A phenylalanine on one of the target's helices marked the middle of the site, with a strand beside it and another helix beyond. The target was a bacterial glutaredoxin domain-containing protein, and the binder was a nanobody, numbered here sequentially along its chain. Every structure and every effect on binding came from computer prediction, not from measurement.

Target sequence: MEFLLFTYPNCPKCEELKKYLKETNFEGQECSLVLKESKIKIREFLKFIKRDDKGAVIIPTLILQEDGQAVAVLNNREELEDWLRSRA

Starting nanobody: QVQLQESGGGLVQAGGSLKLSCTASGLTSNLLLMGWFRQIARKKREFVASINGFSGKTNYLDSVKGRFIISRDDAKNTLYLQMNSLKPEDTAVYYCAAANNVLSRTDVRSYDYWGQGTQVTVSS

The two are predicted to dock like this:
């Protein structure tokens, strides 16, 4: 299981999800959206990413991949816990 | 309120072909998993085919592999099932199904949204 975690600085929900991911055996990377390469990378997933009432991308966004396939788009720790439980 | 609507079912002779369509509406984001299930009379729904919304990778029930082709048109939010070399054993109600995230590709309980079904009848 591989992940891409899209974040911004000063994001408590991002830090909570990062801390939880360290307790897993998942491999992956944080993609801070202040970086150009992260802004380019997120474009691959924009059709699947959730947006708030104002149309802004919800952050954090966690993309889980299995054998090069996106299998989940999640926005917080609770969603990740639920998804992991449902797969067990 | 995602809604799925199937069409394209009907009566066909063995060896014939049909193409099923499923149009999705009410989407707030694209779905990562779409698939087809079928229900033979008095039996549980069984997996037929799935496609990953991001990668396009497909999976098939062994008995339809090589005869059925799942595909999608993102611009139309439409899922297809091309059914070739049809057999009487393929007679069933065919259901379109989808999920936001992938749990299991083959388990009916892992799909969040369902169409009402379309009848396919294959005569000998």

That phenylalanine was the target's F48, and the binder's CDR1 and CDR2 loops gathered around it. CDR2 and CDR3 lay along the target strand from Q69 to V73, and CDR3 reached on to the helix carrying W83, S86 and R87. Each trial made one replacement in the working design, meaning the best design up to that point.

## Trial 1: L103→R

The binder with L103→R, in CDR3, was predicted to bind the target more avidly than the starting design. The leucine had rested against the target's W83, S86 and R87, with its backbone hydrogen-bonded to R87. Arginine kept that bond and the contacts with S86 and R87, but left W83.

These contacts did not explain the gain, especially with a positive side chain now beside another arginine. Possibly the spot was exposed enough to suit a long, polar residue better than a greasy one. R103 entered the working design.

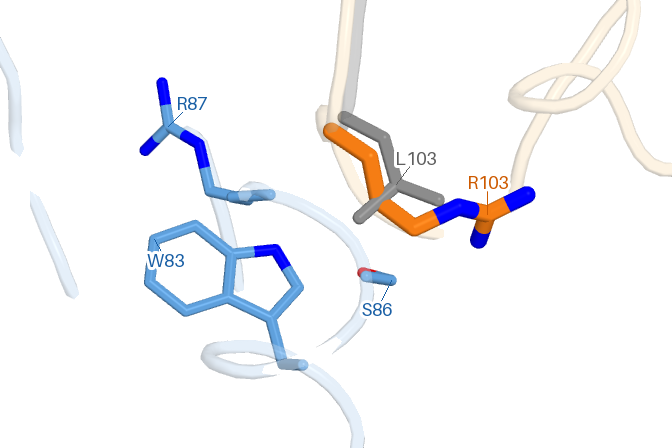
L103→R beside the target's W83, S86 and R87, with the old side chain in gray, the new one in orange and the target's residues in blue. Only one of the repeated predictions is pictured each time, with dashes for its possible hydrogen bonds; the description keeps to bonds found in a majority of the models.

## Trial 2: N52→L

With N52→L in CDR2, the binder's predicted engagement with the target faded. The asparagine had made a hydrogen bond to the backbone of the target's A70. Leucine, similar in size but with no polar group, gave up that bond and leaned on Q69 instead. Elsewhere in the binder, S55 lost touch with Q69 and N101 came against W83.

A backbone group at the edge of a strand needs a polar partner, and hydrophobic contact was probably a poor substitute. N52 stayed.

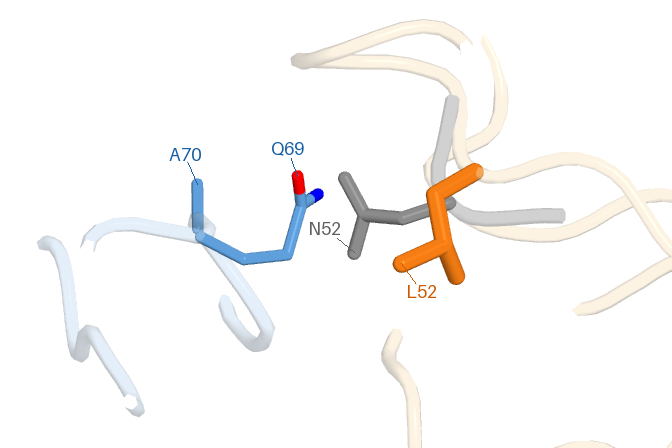
N52→L with the target's Q69 and A70.

## Trial 3: N52→H

The binder bearing N52→H fell far short of the working design in the predictions. Histidine preserved the hydrogen bond to the target's A70 backbone and added contact with Q69. The binder's R105 also gained a hydrogen bond to Q69, and its N101 met W83, but its F54 came away from A70.

Keeping the bond was therefore not enough. Together with the leucine result, this suggested that position 52 needed a side chain both polar and compact, since the ring may have shifted its neighbors. The asparagine was retained.

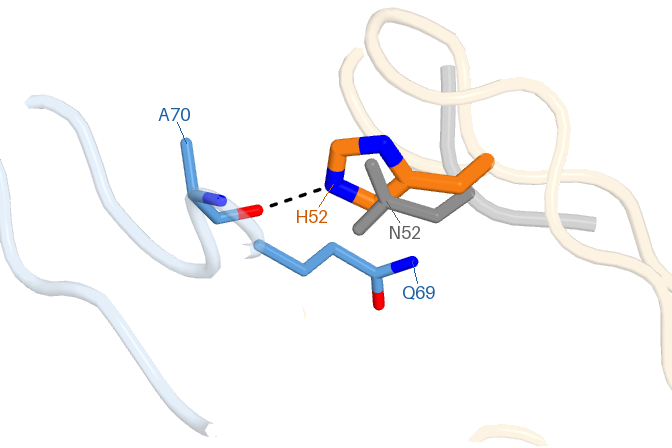
N52→H with the target's Q69 and A70.

## Trial 4: S55→Y

With the working design as the baseline, S55→Y sharply lowered the computed affinity. This CDR2 serine had sat against the target's Q69. Tyrosine kept that contact and extended to G68, in the adjoining loop.

Touching more of the target did not help. A bulky ring may have been hard to accommodate where the binder's loop passed close to the target's, although the contacts themselves showed no loss. The replacement was dropped.

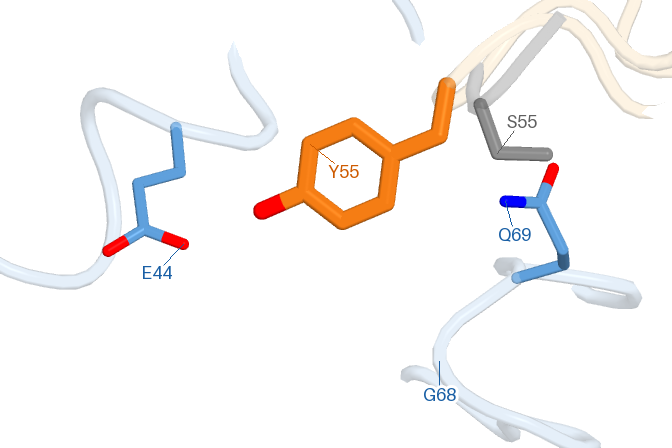
S55→Y near the target's E44, G68 and Q69.

## Trial 5: V102→L

Against this target, V102→L in CDR3 made for a much worse binder in the model. The valine had paired backbone to backbone with the target's V71, nestled against that residue, and used its backbone to hydrogen-bond with W83. Leucine did all the same things.

The contacts thus gave no reason for the drop. Valine is shorter, and its branch next to the backbone favors an extended, strand-like shape, so it may have supported the pairing better. V102 was kept.

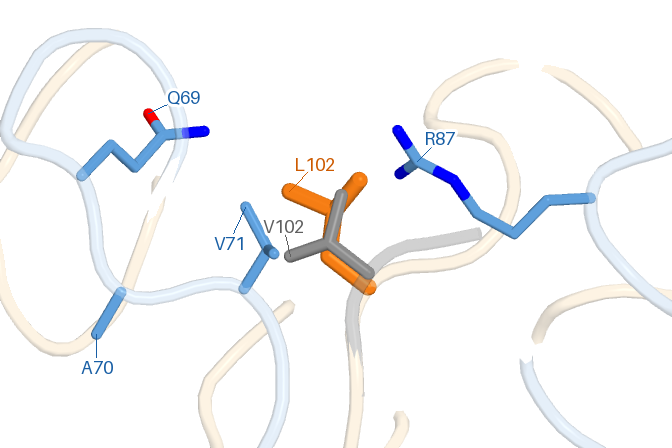
V102→L among the target's Q69, A70, V71 and R87.

## Trial 6: F54→I

The binder with F54→I was expected to hold the target less tightly than the working design. The CDR2 phenylalanine had lain against the target's F45, F48 and A70, and isoleucine still reached each of them. However, the binder's L32 lost F48 and its R103 lost the backbone bond to R87, while N101 gained contact with W83.

A flat aromatic ring probably fitted against the target's phenylalanines better than a smaller, branched side chain could. F54 remained.

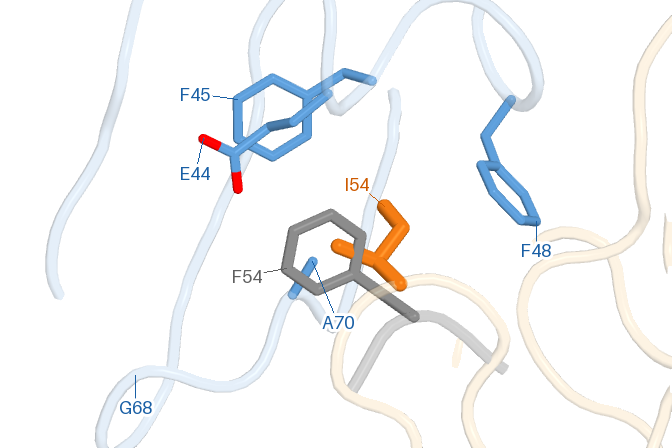
F54→I with the target's E44, F45, F48, G68 and A70.

## Trial 7: N30→P

With N30→P in CDR1, modelled engagement with the target fell steeply. The asparagine had touched the target's K47 and F48, and its backbone had formed a hydrogen bond with that of K47. Proline retained only the contact with F48.

Proline has no backbone amide hydrogen and restricts the shape of a loop. Here it seemed to draw this position away from K47 altogether, costing both the bond and the close contact. It was not carried forward.

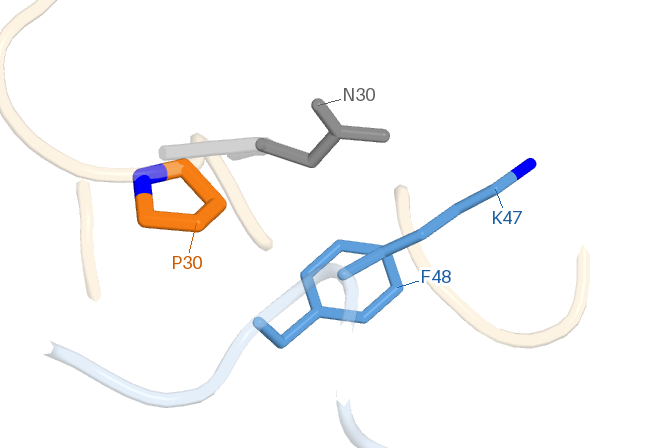
N30→P beside the target's K47 and F48.

## Trial 8: N101→L

The binder bearing N101→L was predicted to underperform the working design by a wide margin. This CDR3 asparagine had sat on the target's A72 and hydrogen-bonded to the backbone of V73. Leucine touched the target's A72, L74 and W83, but could not make the bond.

As at position 52, exchanging a polar link to the strand for hydrophobic contact went badly. The likely cost was a target backbone group left without its partner. N101 stayed in place.

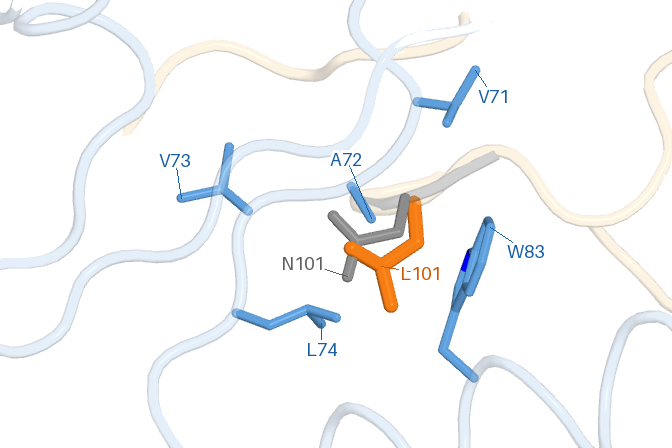
N101→L with the target's V71, A72, V73, L74 and W83.

## Trial 9: S55→I

Relative to the working design, S55→I greatly reduced the predicted affinity. Isoleucine contacted the target's Q69 just as serine had, and the binder's N52 picked up a hydrogen bond to Q69.

Nothing in those contacts accounted for the loss. Still, both an aromatic and a branched aliphatic residue had now fared poorly here, which pointed to a need for something small, perhaps to preserve the CDR2 turn. Serine was kept.

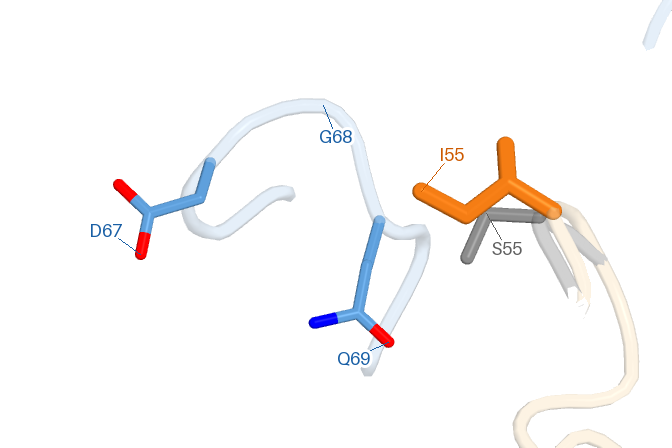
S55→I near the target's D67, G68 and Q69.

## Trial 10: L31→D

In the calculations, L31→D in CDR1 made for a far poorer binder. The leucine had only grazed the target's F48. The aspartate variant could not be placed on the target with confidence, so its contacts were unknown.

One possibility was that a charge was unwelcome so near the hydrophobic center of the site, and another was that it disturbed CDR1 itself. The working design was unchanged.

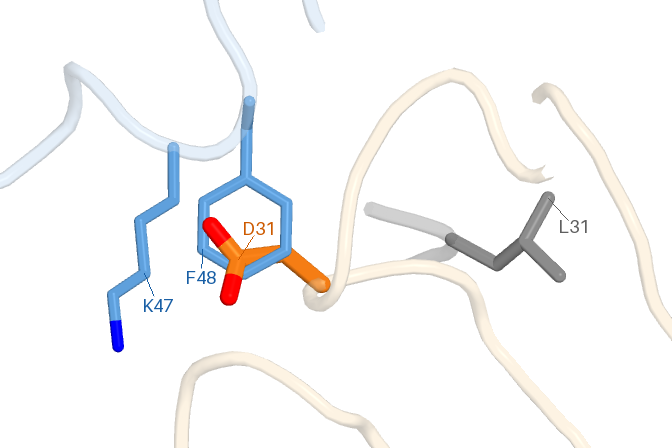
L31→D near the target's K47 and F48, with the variant superimposed on the earlier design's pose.

## Trial 11: N30→H

The binder with N30→H was expected to bind about as avidly as the working design. Histidine stayed against the target's K47 and F48, although the backbone hydrogen bond to K47 disappeared.

That bond was apparently dispensable, or the ring made up for it. The large drop with proline therefore probably involved more, such as the lost contact with K47 or a strained loop. With no gain on offer, histidine was not adopted.

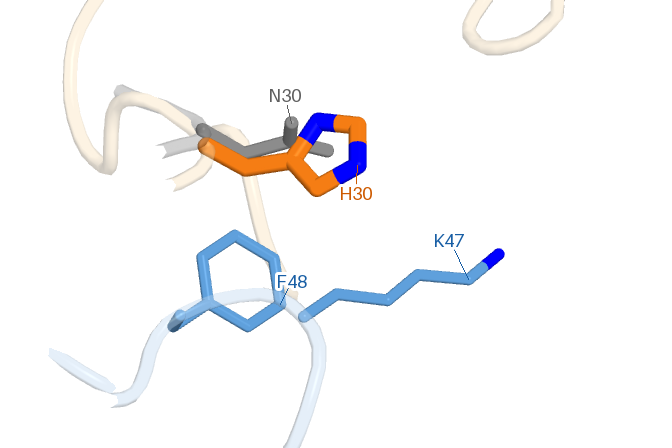
N30→H beside the target's K47 and F48.

## Trial 12: F54→L

With F54→L, the binder's computed grip on the target weakened greatly. Leucine kept the target's F45 and F48 but no longer reached A70, and the binder's S55 slipped off Q69.

Both aliphatic replacements had now lost ground, and the one that let go of A70 had lost more. This suggested that position 54 served to bridge the target's helix and strand, a job suited to a broad ring. The phenylalanine stayed.

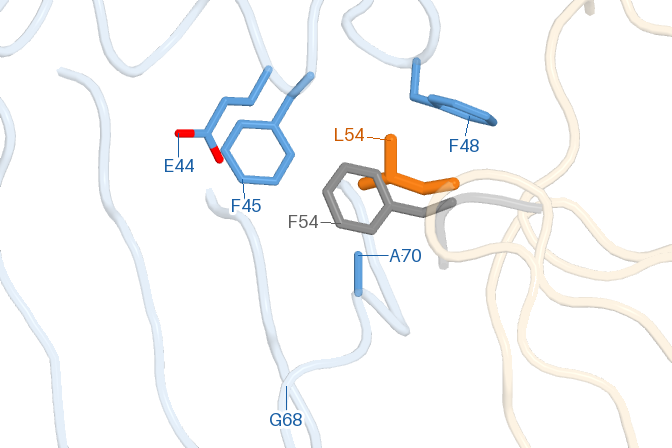
F54→L with the target's E44, F45, F48, G68 and A70.

## Trial 13: L31→P

The binder bearing L31→P outperformed the working design in the predictions. Like leucine, proline hardly met the target's F48, and the differences appeared elsewhere. The binder's framework residue D74 formed a salt bridge with the target's K47, while its R103 lost the backbone bond to R87.

The benefit was probably indirect. Proline may have held CDR1 in a helpful shape while, unlike aspartate, keeping the position nonpolar. Its very different effect one residue earlier showed how much placement mattered. P31 joined R103 in the working design.

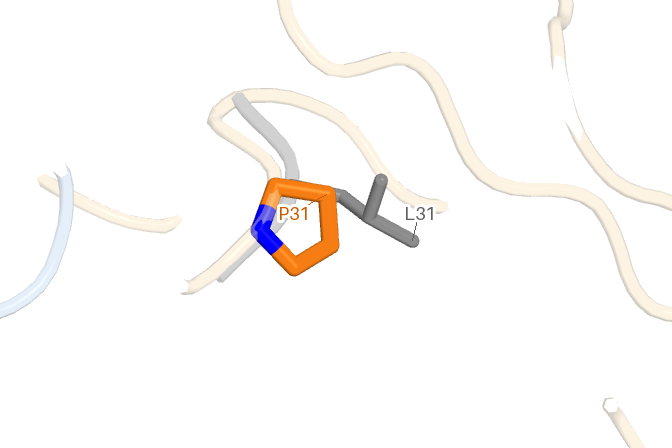
L31→P, with no target residue near enough to be shown.

## Trial 14: N30→D

Taking the updated working design as the baseline, N30→D raised the predicted affinity. Aspartate kept everything the asparagine had, including the backbone hydrogen bond with the target's K47 and the contacts with K47 and F48.

The two residues have nearly the same shape, so charge was the likely difference. A negative group near the lysine could have been favorable, although no salt bridge from D30 appeared. D30 was carried forward with P31 and R103.

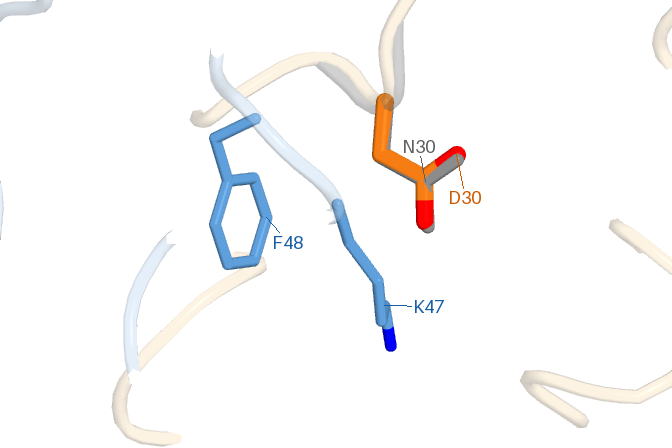
N30→D beside the target's K47 and F48.

## Trial 15: D30→I

Against the target, D30→I made for a worse binder by prediction. Isoleucine maintained the backbone bond with the target's K47 and still touched both K47 and F48.

With the contacts unchanged, the loss of charge and polarity was a plausible cause. This agreed with the earlier results, in which neutral asparagine and histidine were comparable and aspartate improved on asparagine. D30 was retained.

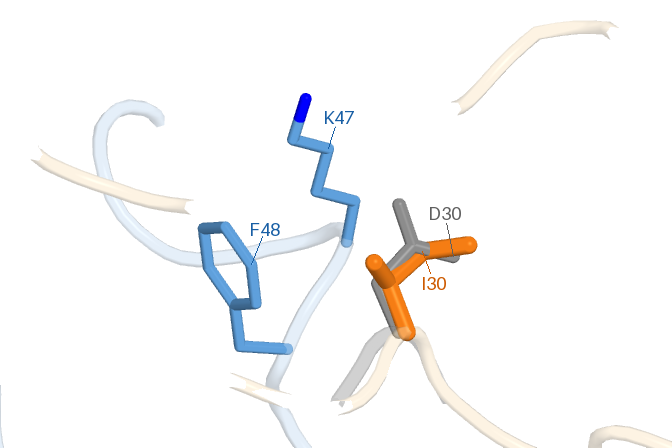
D30→I beside the target's K47 and F48.

## Trial 16: F54→Y

The binder with F54→Y was predicted to bind about as well as the working design. Tyrosine preserved the contacts with the target's F45, F48 and A70, and also reached E44 and hydrogen-bonded to it.

This supported the idea that the aromatic ring was what mattered. The new bond brought no clear benefit, perhaps because the glutamate was already well served by water. F54 was left as it was.

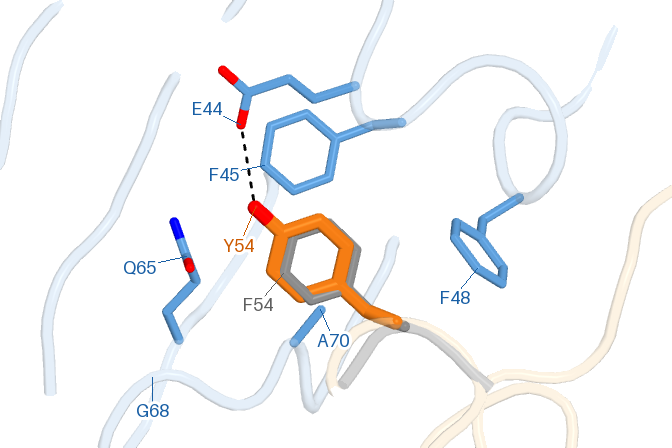
F54→Y with the target's E44, F45, F48, Q65, G68 and A70.

## Trial 17: G53→I

With G53→I in CDR2, modelled engagement with the target remained steady. Glycine had scarcely brushed the target's F48, whereas isoleucine settled against it.

There was evidently room for a side chain, but any gain from the contact may have been offset by giving up glycine's backbone freedom. G53 was kept.

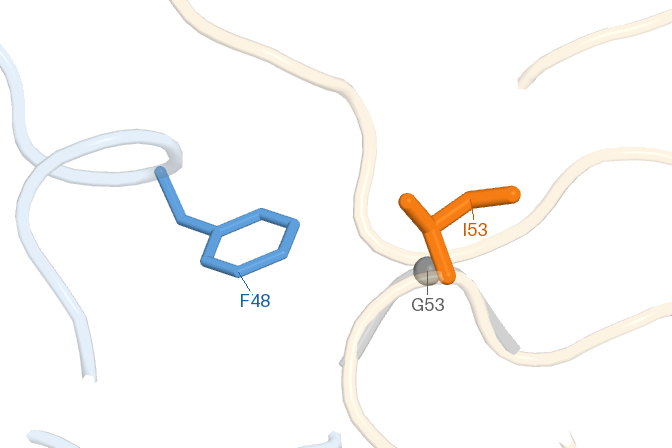
G53→I next to the target's F48.

## The final design and what the target asked for

The best design overall carried N30→D + L31→P + L103→R. It was predicted to bind far better than the starting nanobody, and its interface was modelled with confidence.

Final sequence: QVQLQESGGGLVQAGGSLKLSCTASGLTSDPLLMGWFRQIARKKREFVASINGFSGKTNYLDSVKGRFIISRDDAKNTLYLQMNSLKPEDTAVYYCAAANNVRSRTDVRSYDYWGQGTQVTVSS

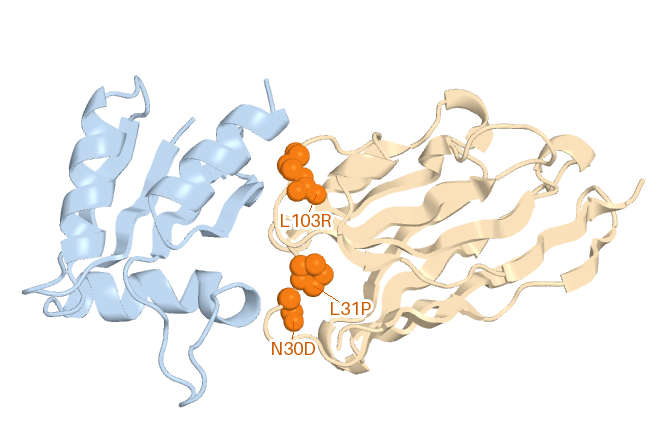
The whole final complex, with the target in pale blue, the binder in pale orange and the side chains that differed from the start as orange spheres.

The predictions favored a binder that covered the target's F48 with S29, D30, L32 and an aromatic ring at position 54, either phenylalanine or tyrosine, that also reached F45 and A70. Along the target's strand, they favored compact asparagines at binder positions 52 and 101 to bond with the backbone of A70 and V73, valine at 102 to pair with V71, and a small serine at 55 beside Q69.

The predicted gains came around this core, from aspartate at 30 near the target's K47, proline at 31, and arginine at 103 beside the target's S86 and R87. The changes to avoid were leucine in place of either strand-binding asparagine, extra bulk at 52, 55 or 102, an aliphatic residue at 54, proline or isoleucine at 30, and aspartate at 31. Added contact alone was a poor guide, and the model rewarded side chains that appeared to suit the local shape and polarity.